User: The target is a YchJ family protein from Sulfurimonadaceae.

Target sequence: MSCYCGSDKTYETCCAPYVNGTLPAQHAETLMRARYCAYVLGRGEFLVATTVPARQVPEDADLITAHAKNTSWLKLDILRSVEADSEASVEFKAYYKEADGIMRVHHELSTFIKMEGHWYYDEGEFYHVSIGRNESCPCGSGKKYKKCCGSAV

Starting nanobody, numbered sequentially along the chain: QVQLQESGGGLVQAGGSLRLSCAASGTTSNIFETGWYRQAPGKEREFVATIFFINQKAYADSVKGRFTISRDNAKNTVYLQMNSLKPEDTAVYYCAVLRYEITDPSYKEDYWGQGTQVTVSS

Predicted structure:
Amino acid sequence: MSCYCGSDKTYETCCAPYVNGTLPAQHAETLMRARYCAYVLGRGEFLVATTVPARQVPEDADLITAHAKNTSWLKLDILRSVEADSEASVEFKAYYKEADGIMRVHHELSTFIKMEGHWYYDEGEFYHVSIGRNESCPCGSGKKYKKCCGSAV
Amino acid sequence: QVQLQESGGGLVQAGGSLRLSCAASGTTSNIFETGWYRQAPGKEREFVATIFFINQKAYADSVKGRFTISRDNAKNTVYLQMNSLKPEDTAVYYCAVLRYEITDPSYKEDYWGQGTQVTVSS
């Protein structure tokens, strides 16, 4: 079964070692992919633990888990990844559905900071994005968006 | 219940800067999102900027590159740093908080401040 992050590996060989704490992520993109998987799986504790320490709020773990219950994350596309020695950025699109069944896009430029040998999520700037009604549906069905994930259930 | 106190508004010349603050008190747990909105006379309230609890941010196109939203968790305060102000930025600025009910995540409550006036003279 392919990893939720969209790599060709299984989850168990791709992101699970990082989400489970077995291995530290050596690159910001690796961490970003693992954080996406944690969001899909409702692993709020991982998302808190991998946020810049000064900004960690332990109570956010439950809030993330509650939000994950109401969100169906469907696809991750990494658009750009730039990494320096102690700073990095990863630009991505994450496709999701809410209770209305309509697919939407979260487009974010995330920044990461390396502190004491460990990468942490710093912050993200996201943009309003629409999916064109006549575009091929991002779900991969082969249908136009308006006839697939762009219709309310 | 959440109470919101905005501050930092005032009169400033075009090109100037202001920093708005939104201090939250009361039941401040489970705040999912804090945002700034503005309303000019005779116009509808419009989105300015927002910050999520995990430090994701978004801006209206009209303020992008000029305004910065940030959060101080220790003070339960969200800031809007407004630089390169223009007369068209003149409005009452409102802080709004969206709070999640953990036991029923489909249930959300929003809270609004009373607003702070920003006036940018040419």

Model: All structures and outcomes here are computed predictions, and none has been confirmed by experiment.

User: The first trial pairs p.Asn55Ala with p.Ala58Leu in the binder's CDR2. Asn55 touches target Arg55 and hydrogen-bonds to Glu123 and, through its backbone, Gly124. Ala58 rests on target Phe126. What happens?

Model: The pair ranks worse than the starting design, which remains the reference. Ala55 keeps the backbone bond but loses the Glu123 hydrogen bond and the Arg55 contact, while Leu58 extends to target Tyr127 and His128. The lost polar bond is a plausible cost, though either substitution could be responsible.

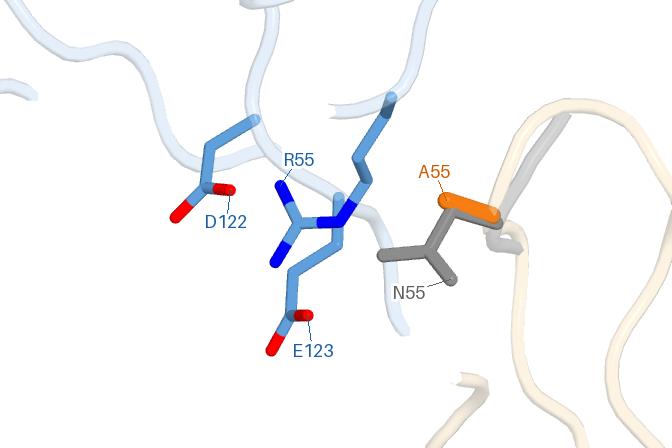
p.Asn55Ala near target Arg55, Asp122 and Glu123, with the old side chain gray, the new one orange and target residues blue. Here and below, any dashes link polar atoms that lie close in one sampled model; the discussion ignores those that don't recur across predictions.

User: What about p.Asn55Lys alone, at that same spot between target Arg55 and Glu123?

Model: The modelled interaction gets weaker. Lys55 puts a positive charge beside target Arg55, the bonds to Glu123 and Gly124 disappear, and the pose shifts. Charge repulsion and lost hydrogen bonding probably both contribute.

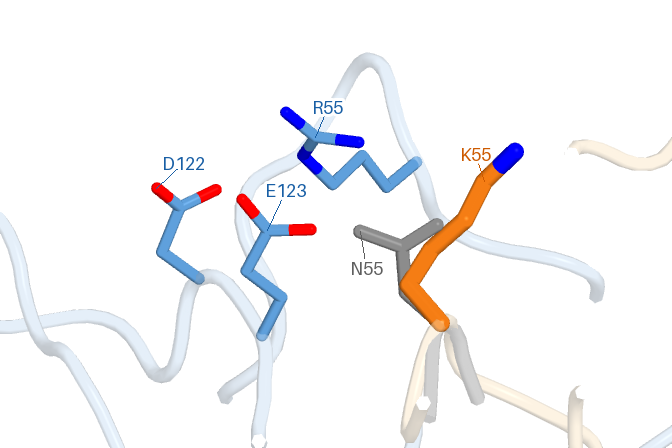
p.Asn55Lys with target Arg55, Asp122 and Glu123.

User: In CDR1, Phe32 lies against the target's helical residues Leu63 and His67. How does p.Phe32Leu fare?

Model: It ranks about the same, so the reference stays. Leu32 keeps His67 but leaves Leu63, and binder Phe53 picks up His67. An aromatic ring appears dispensable here.

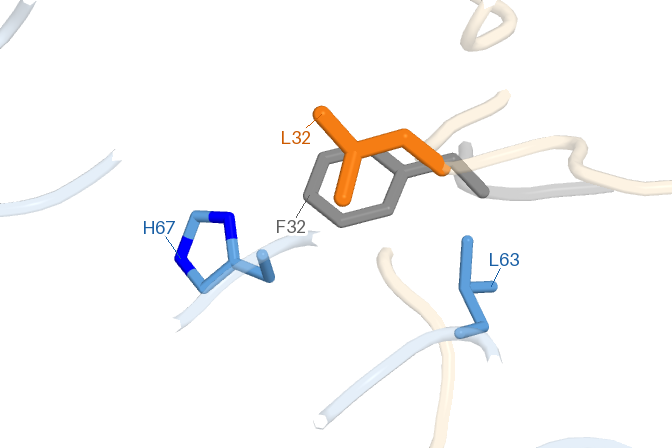
p.Phe32Leu with target Leu63 and His67.

User: Tyr100 in CDR3 also contacts target Leu63 and His67, and hydrogen-bonds to the histidine. What does p.Tyr100Arg do?

Model: The ranking hardly moves, and the substitution is not kept. Arg100 only grazes target Leu63, His67, Asn70 and Glu98. Since giving up the tyrosine's contacts costs so little, they may not contribute much.

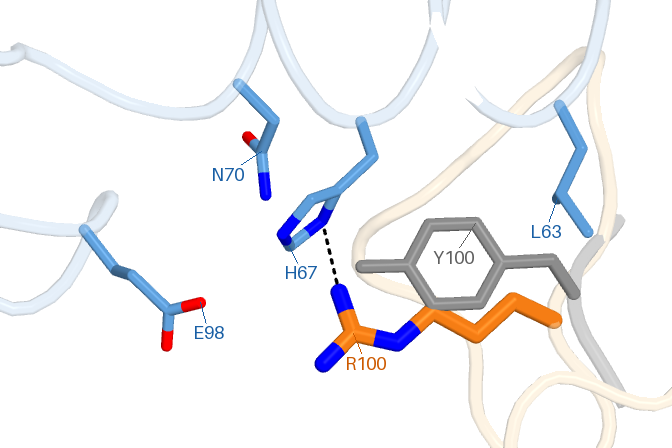
p.Tyr100Arg with target Leu63, His67, Asn70 and Glu98.

User: Next come p.Gln56Ile and p.Lys57Glu in CDR2. Gln56 hydrogen-bonds to target His106 and Glu108 and touches Phe126. Lys57 forms a salt bridge with target Glu123 and backbone bonds with Gly124 and Phe126. What is the result?

Model: The modelled interaction becomes far weaker. Ile56 sits against target Tyr121 and Phe126 without the glutamine's hydrogen bonds, Glu57 merely brushes Phe126, and binder Asn55 loses its bonds too. Placing an acid near Glu123 plausibly disrupts the backbone pairing with the target's strand, although this trial cannot separate the substitutions.

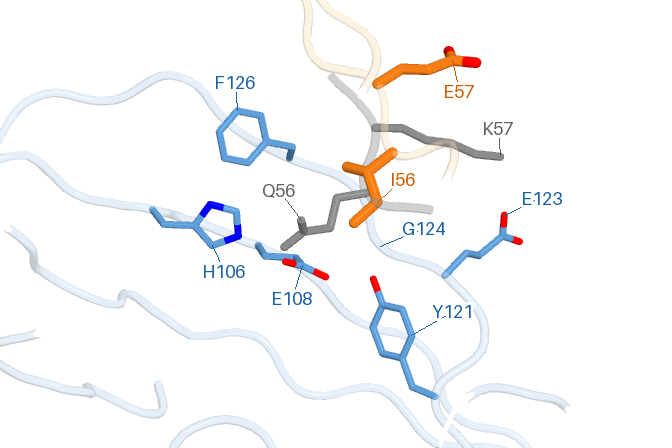
p.Gln56Ile and p.Lys57Glu with target His106, Glu108, Tyr121, Glu123, Gly124 and Phe126.

User: Ile54, also in CDR2, nestles against Ile64 in a target helix. What comes of p.Ile54Leu?

Model: This design ranks better and becomes the reference. Leu54 still touches Ile64, while binder Gln56 lets go of target Glu108 and Ile102 of Leu63. The contacts do not explain the gain, though leucine's different branching may fit this hydrophobic spot more comfortably.

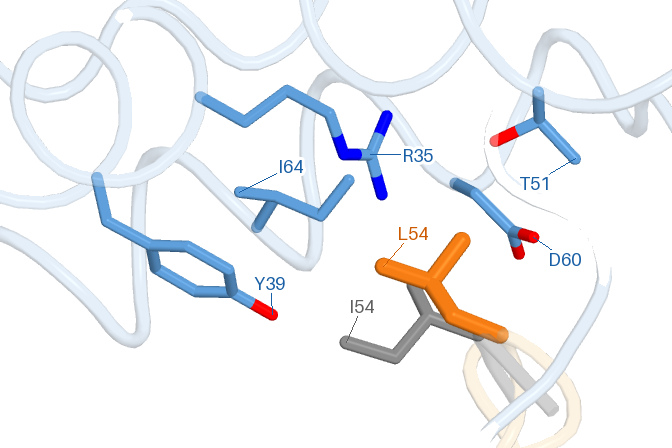
p.Ile54Leu with target Arg35, Tyr39, Thr51, Asp60 and Ile64.

User: Now take p.Asn30Leu in CDR1 with p.Phe53His in CDR2. Asn30 scarcely reaches target Leu63, whereas Phe53 lies across Asp60, Leu63 and Ile64. How do they do?

Model: Together they rank worse. Leu30 makes firmer contact with Leu63 and His53 keeps the phenylalanine's partners, but binder Pro105 leaves target Asn70. A more polar ring may suit the hydrophobic Leu63 and Ile64 poorly, though a cost from Leu30 cannot be excluded.

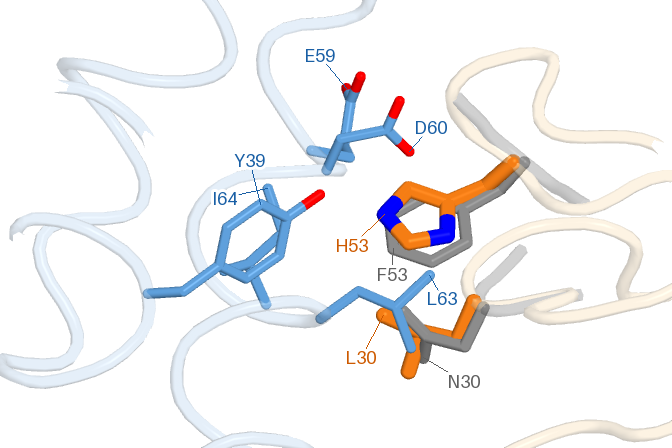
p.Phe53His and p.Asn30Leu with target Tyr39, Glu59, Asp60, Leu63 and Ile64.

User: And p.Ile31Ala with p.Phe32Ile? In CDR1, Ile31 only skims target Leu63, and Phe32 contacts Leu63 and His67.

Model: They weaken the modelled interaction. Ala31 stays marginal, Ile32 retains Leu63 but not His67, and binder Pro105 comes off target Ala66 and Asn70. Leucine at 32 keeps His67 and is tolerated, so that contact may matter. Alternatively, Ile31 may help shape the loop.

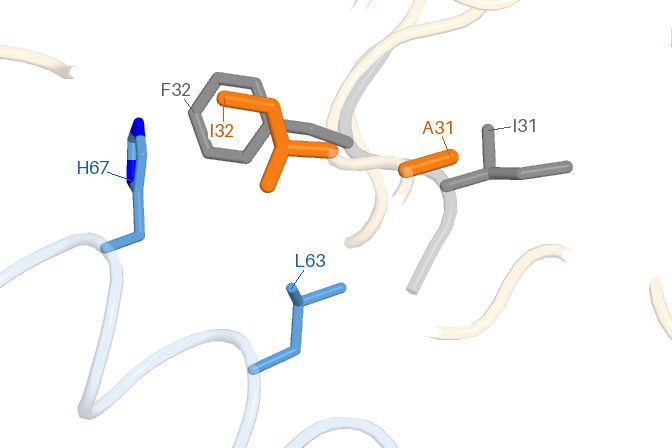
p.Phe32Ile and p.Ile31Ala with target Leu63 and His67.

User: Thr50 in CDR2 touches Phe126 on the target's strand. What does p.Thr50Phe bring?

Model: It ranks far worse, and the complex can no longer be modelled with confidence. There are therefore no reliable new contacts to describe. One possibility is that the large ring has no room beside Phe126.

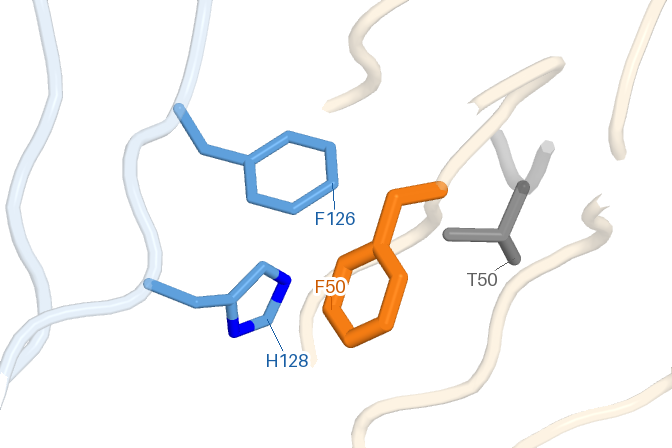
p.Thr50Phe with target Phe126 and His128.

User: Consider p.Lys57Ala by itself, where the lysine has its salt bridge to target Glu123 and backbone bonds to Gly124 and Phe126. What follows?

Model: The modelled interaction weakens sharply. Ala57 is left with only faint contact to Gly124 and Phe126. Alanine could in principle make the same backbone bonds, yet they vanish with the salt bridge. This suggests that the lysine holds the strand pairing in place, which also fits the result with glutamate.

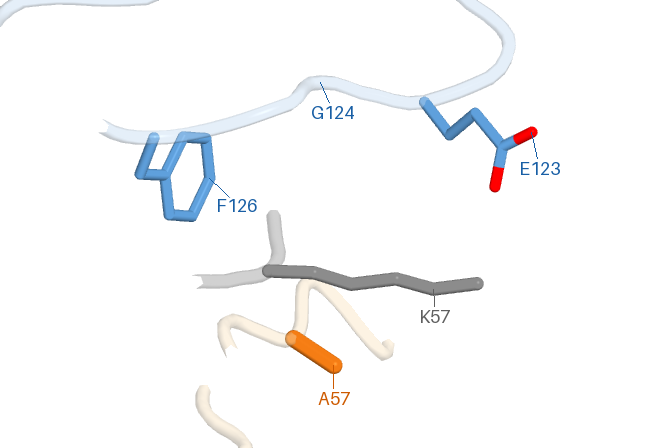
p.Lys57Ala with target Glu123, Gly124 and Phe126.

User: In the current reference, Tyr100 contacts just target Leu63. How does p.Tyr100Met compare?

Model: The modelled interaction gets stronger, making this the new reference. Met100 lies along target Leu63, Ala66 and His67, and binder Ile102 regains Leu63, although Phe32 loses Leu63 and Thr50 loses Phe126. A flexible, nonpolar chain probably follows the helix surface better than a rigid tyrosine or a charged arginine.

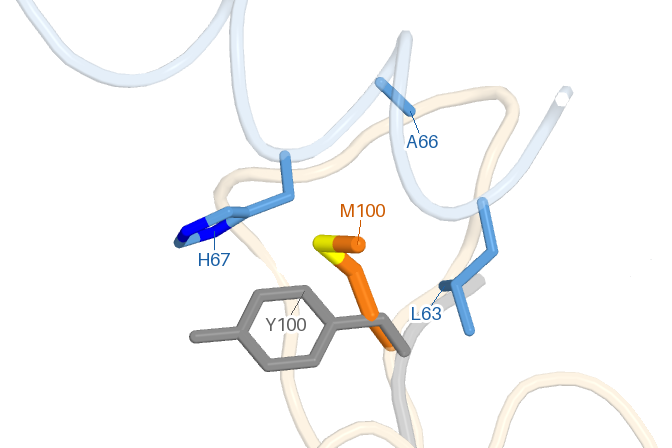
p.Tyr100Met with target Leu63, Ala66 and His67.

User: Asn55 still touches target Arg55 and bonds to Glu123 and Gly124. What is the effect of p.Asn55Gly?

Model: The design ranks worse. Gly55 makes only glancing contact with Glu123 and Gly124. The alanine, lysine and glycine variants all lack the Glu123 hydrogen bond and all fall behind, suggesting that a small neutral amide suits this position between opposite charges.

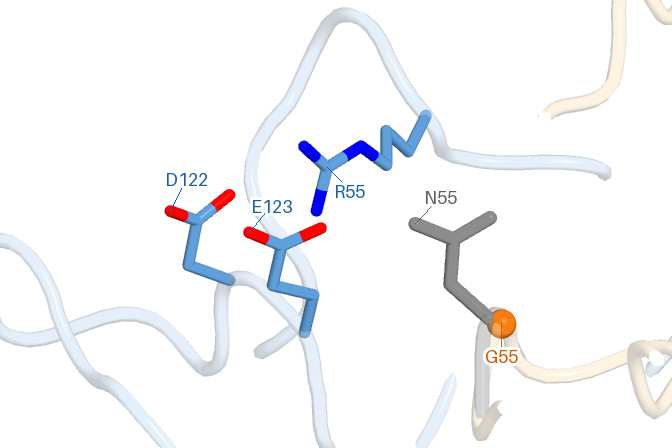
p.Asn55Gly with target Arg55, Asp122 and Glu123.

User: What about p.Leu54Trp with p.Gln56Tyr? Leu54 rests on target Ile64, and Gln56 now hydrogen-bonds to target Tyr39 while touching Phe126.

Model: That combination ranks far worse. Trp54 leaves Ile64 and only grazes target Tyr121, while Tyr56 contacts His106, Glu108, Tyr121 and Phe126 without the Tyr39 bond. The pose shifts and binder Asn55 loses its Glu123 bond. The added bulk probably displaces CDR2, though which ring is responsible is unclear.

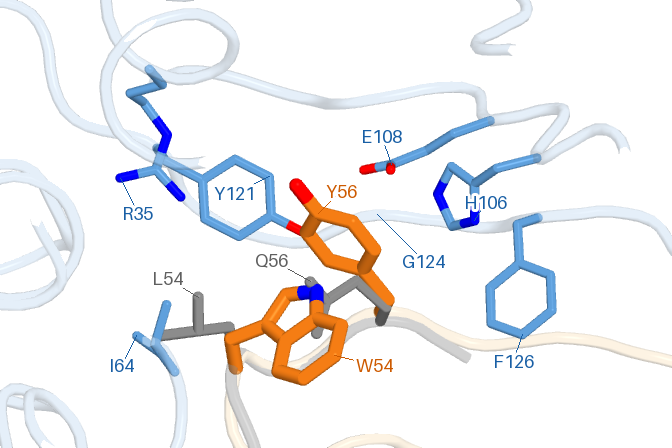
p.Gln56Tyr and p.Leu54Trp with target Arg35, Ile64, His106, Glu108, Tyr121, Gly124 and Phe126.

User: The binder's Lys108, in CDR3, has no consistent contact with the target. Does p.Lys108Arg change anything?

Model: The ranking is essentially unchanged, and the reference stands. Arg108 does form a salt bridge with target Glu98, and binder Thr50 regains Phe126. A charge pair at the rim may simply gain little over contact with water.

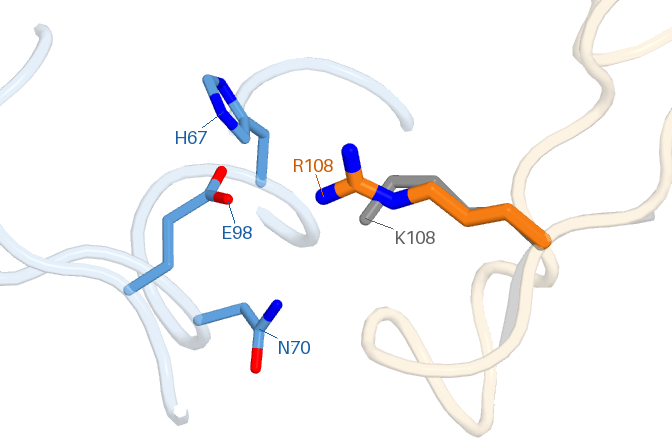
p.Lys108Arg with target His67, Asn70 and Glu98.

User: The next trial combines p.Phe53Ile and p.Ile102Leu. Phe53 now touches target Leu63, Ile64 and His67, and Ile102 in CDR3 touches Asp62, Leu63 and Ala66. How does it go?

Model: It ranks better, and both substitutions enter the reference. Ile53 contacts Asp60, Leu63 and Ile64, and Leu102 contacts Asp62 and Leu63. Binder Asn30 and Phe32 also settle onto Leu63, while Met100 gives up Ala66. The loops seem to close more snugly around Leu63, but neither substitution can be credited alone.

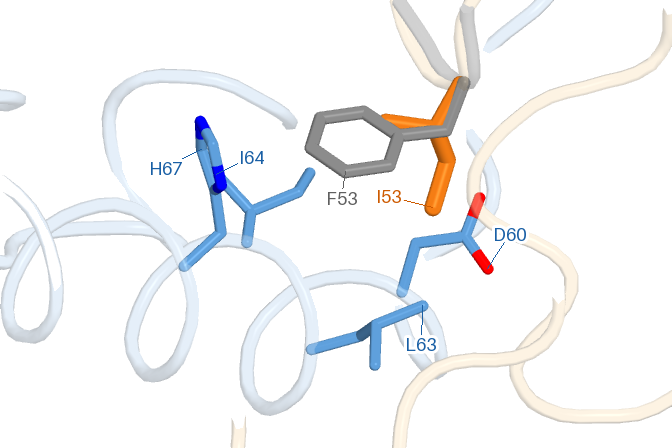
p.Phe53Ile with target Asp60, Leu63, Ile64 and His67.

User: Ile31 remains at the very edge of target Leu63. What happens with p.Ile31Tyr?

Model: The modelled interaction gets weaker. Tyr31 is just as peripheral, so the contacts offer no explanation. The alanine-containing variant also ranks worse, which hints that isoleucine supports the shape of CDR1.

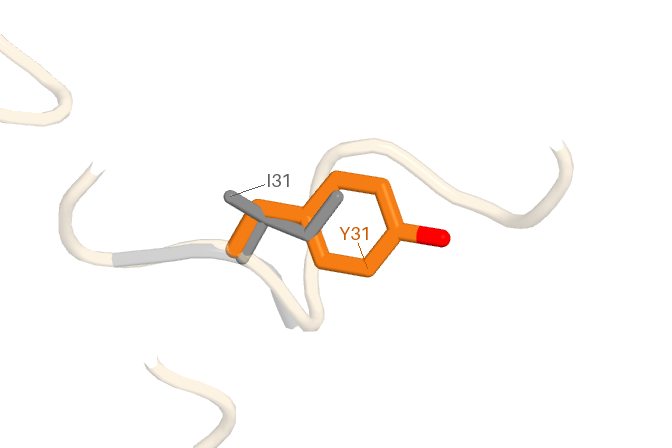
p.Ile31Tyr, with no target residue close enough to be drawn.

User: And p.Gln56Arg with p.Met100Gly? Gln56 bonds to target Tyr39 and touches Phe126, while Met100 lies on Leu63 and His67.

Model: The result is a far weaker modelled interaction. Arg56 touches target Glu108 and Phe126 but lacks the Tyr39 bond, and Gly100 makes no lasting contact. A salt bridge from binder framework residue Lys64 to target Glu125 does not compensate. Losing the helix packing, the hydrogen bond or both could account for the drop.

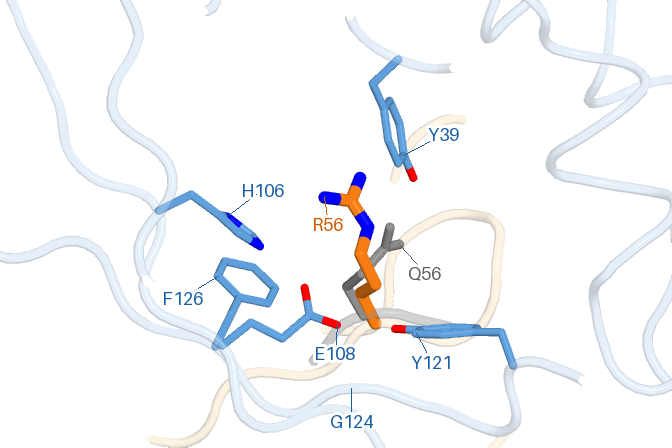
p.Gln56Arg with target Tyr39, His106, Glu108, Tyr121, Gly124 and Phe126.

User: Which design is best overall?

Model: The one carrying p.Phe53Ile, p.Ile54Leu, p.Tyr100Met and p.Ile102Leu. It ranks far better than the starting design, and its interface is predicted with confidence.

Final sequence: QVQLQESGGGLVQAGGSLRLSCAASGTTSNIFETGWYRQAPGKEREFVATIFILNQKAYADSVKGRFTISRDNAKNTVYLQMNSLKPEDTAVYYCAVLRMELTDPSYKEDYWGQGTQVTVSS

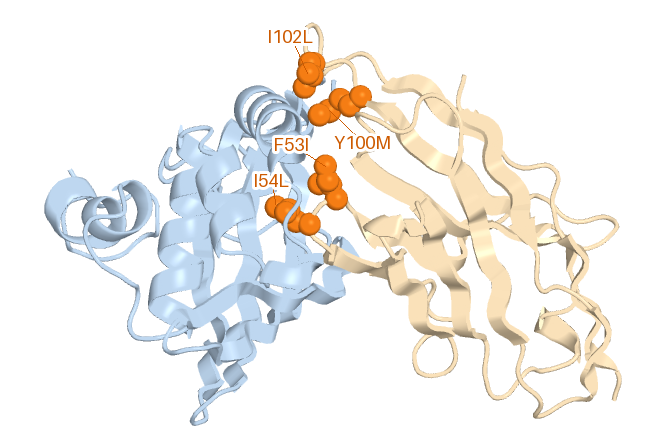
The whole final complex, with the target pale blue, the binder pale orange and the side chains that differ from the start as orange spheres.

User: So what does this target want from a binder?

Model: Along the target's strand from Glu123 to Phe126, the predictions favor backbone pairing with CDR2, supported by polar side chains. Binder Lys57 supplies the positive charge for Glu123, and Asn55 adds a neutral hydrogen bond. Gln56, which reaches target Tyr39, seems worth keeping, though it is only ever replaced alongside another residue. Binder Phe52, Ala58 and Tyr59 also line this strand.

On the helix around target Leu63, Ile64 and His67, the predictions favor medium-sized nonpolar side chains: leucine at 54, methionine at 100, and isoleucine at 53 together with leucine at 102. Position 32 accepts phenylalanine or leucine, both reaching His67, while Pro105 and Ser106 extend the interface to target Asn70.

The predictions argue against removing or reversing the charge at 57, putting lysine or glycine at 55, and replacing Ile31. They also disfavor a large ring at 50, or large rings at 54 and 56 together. An extra salt bridge at the rim brings no clear predicted benefit.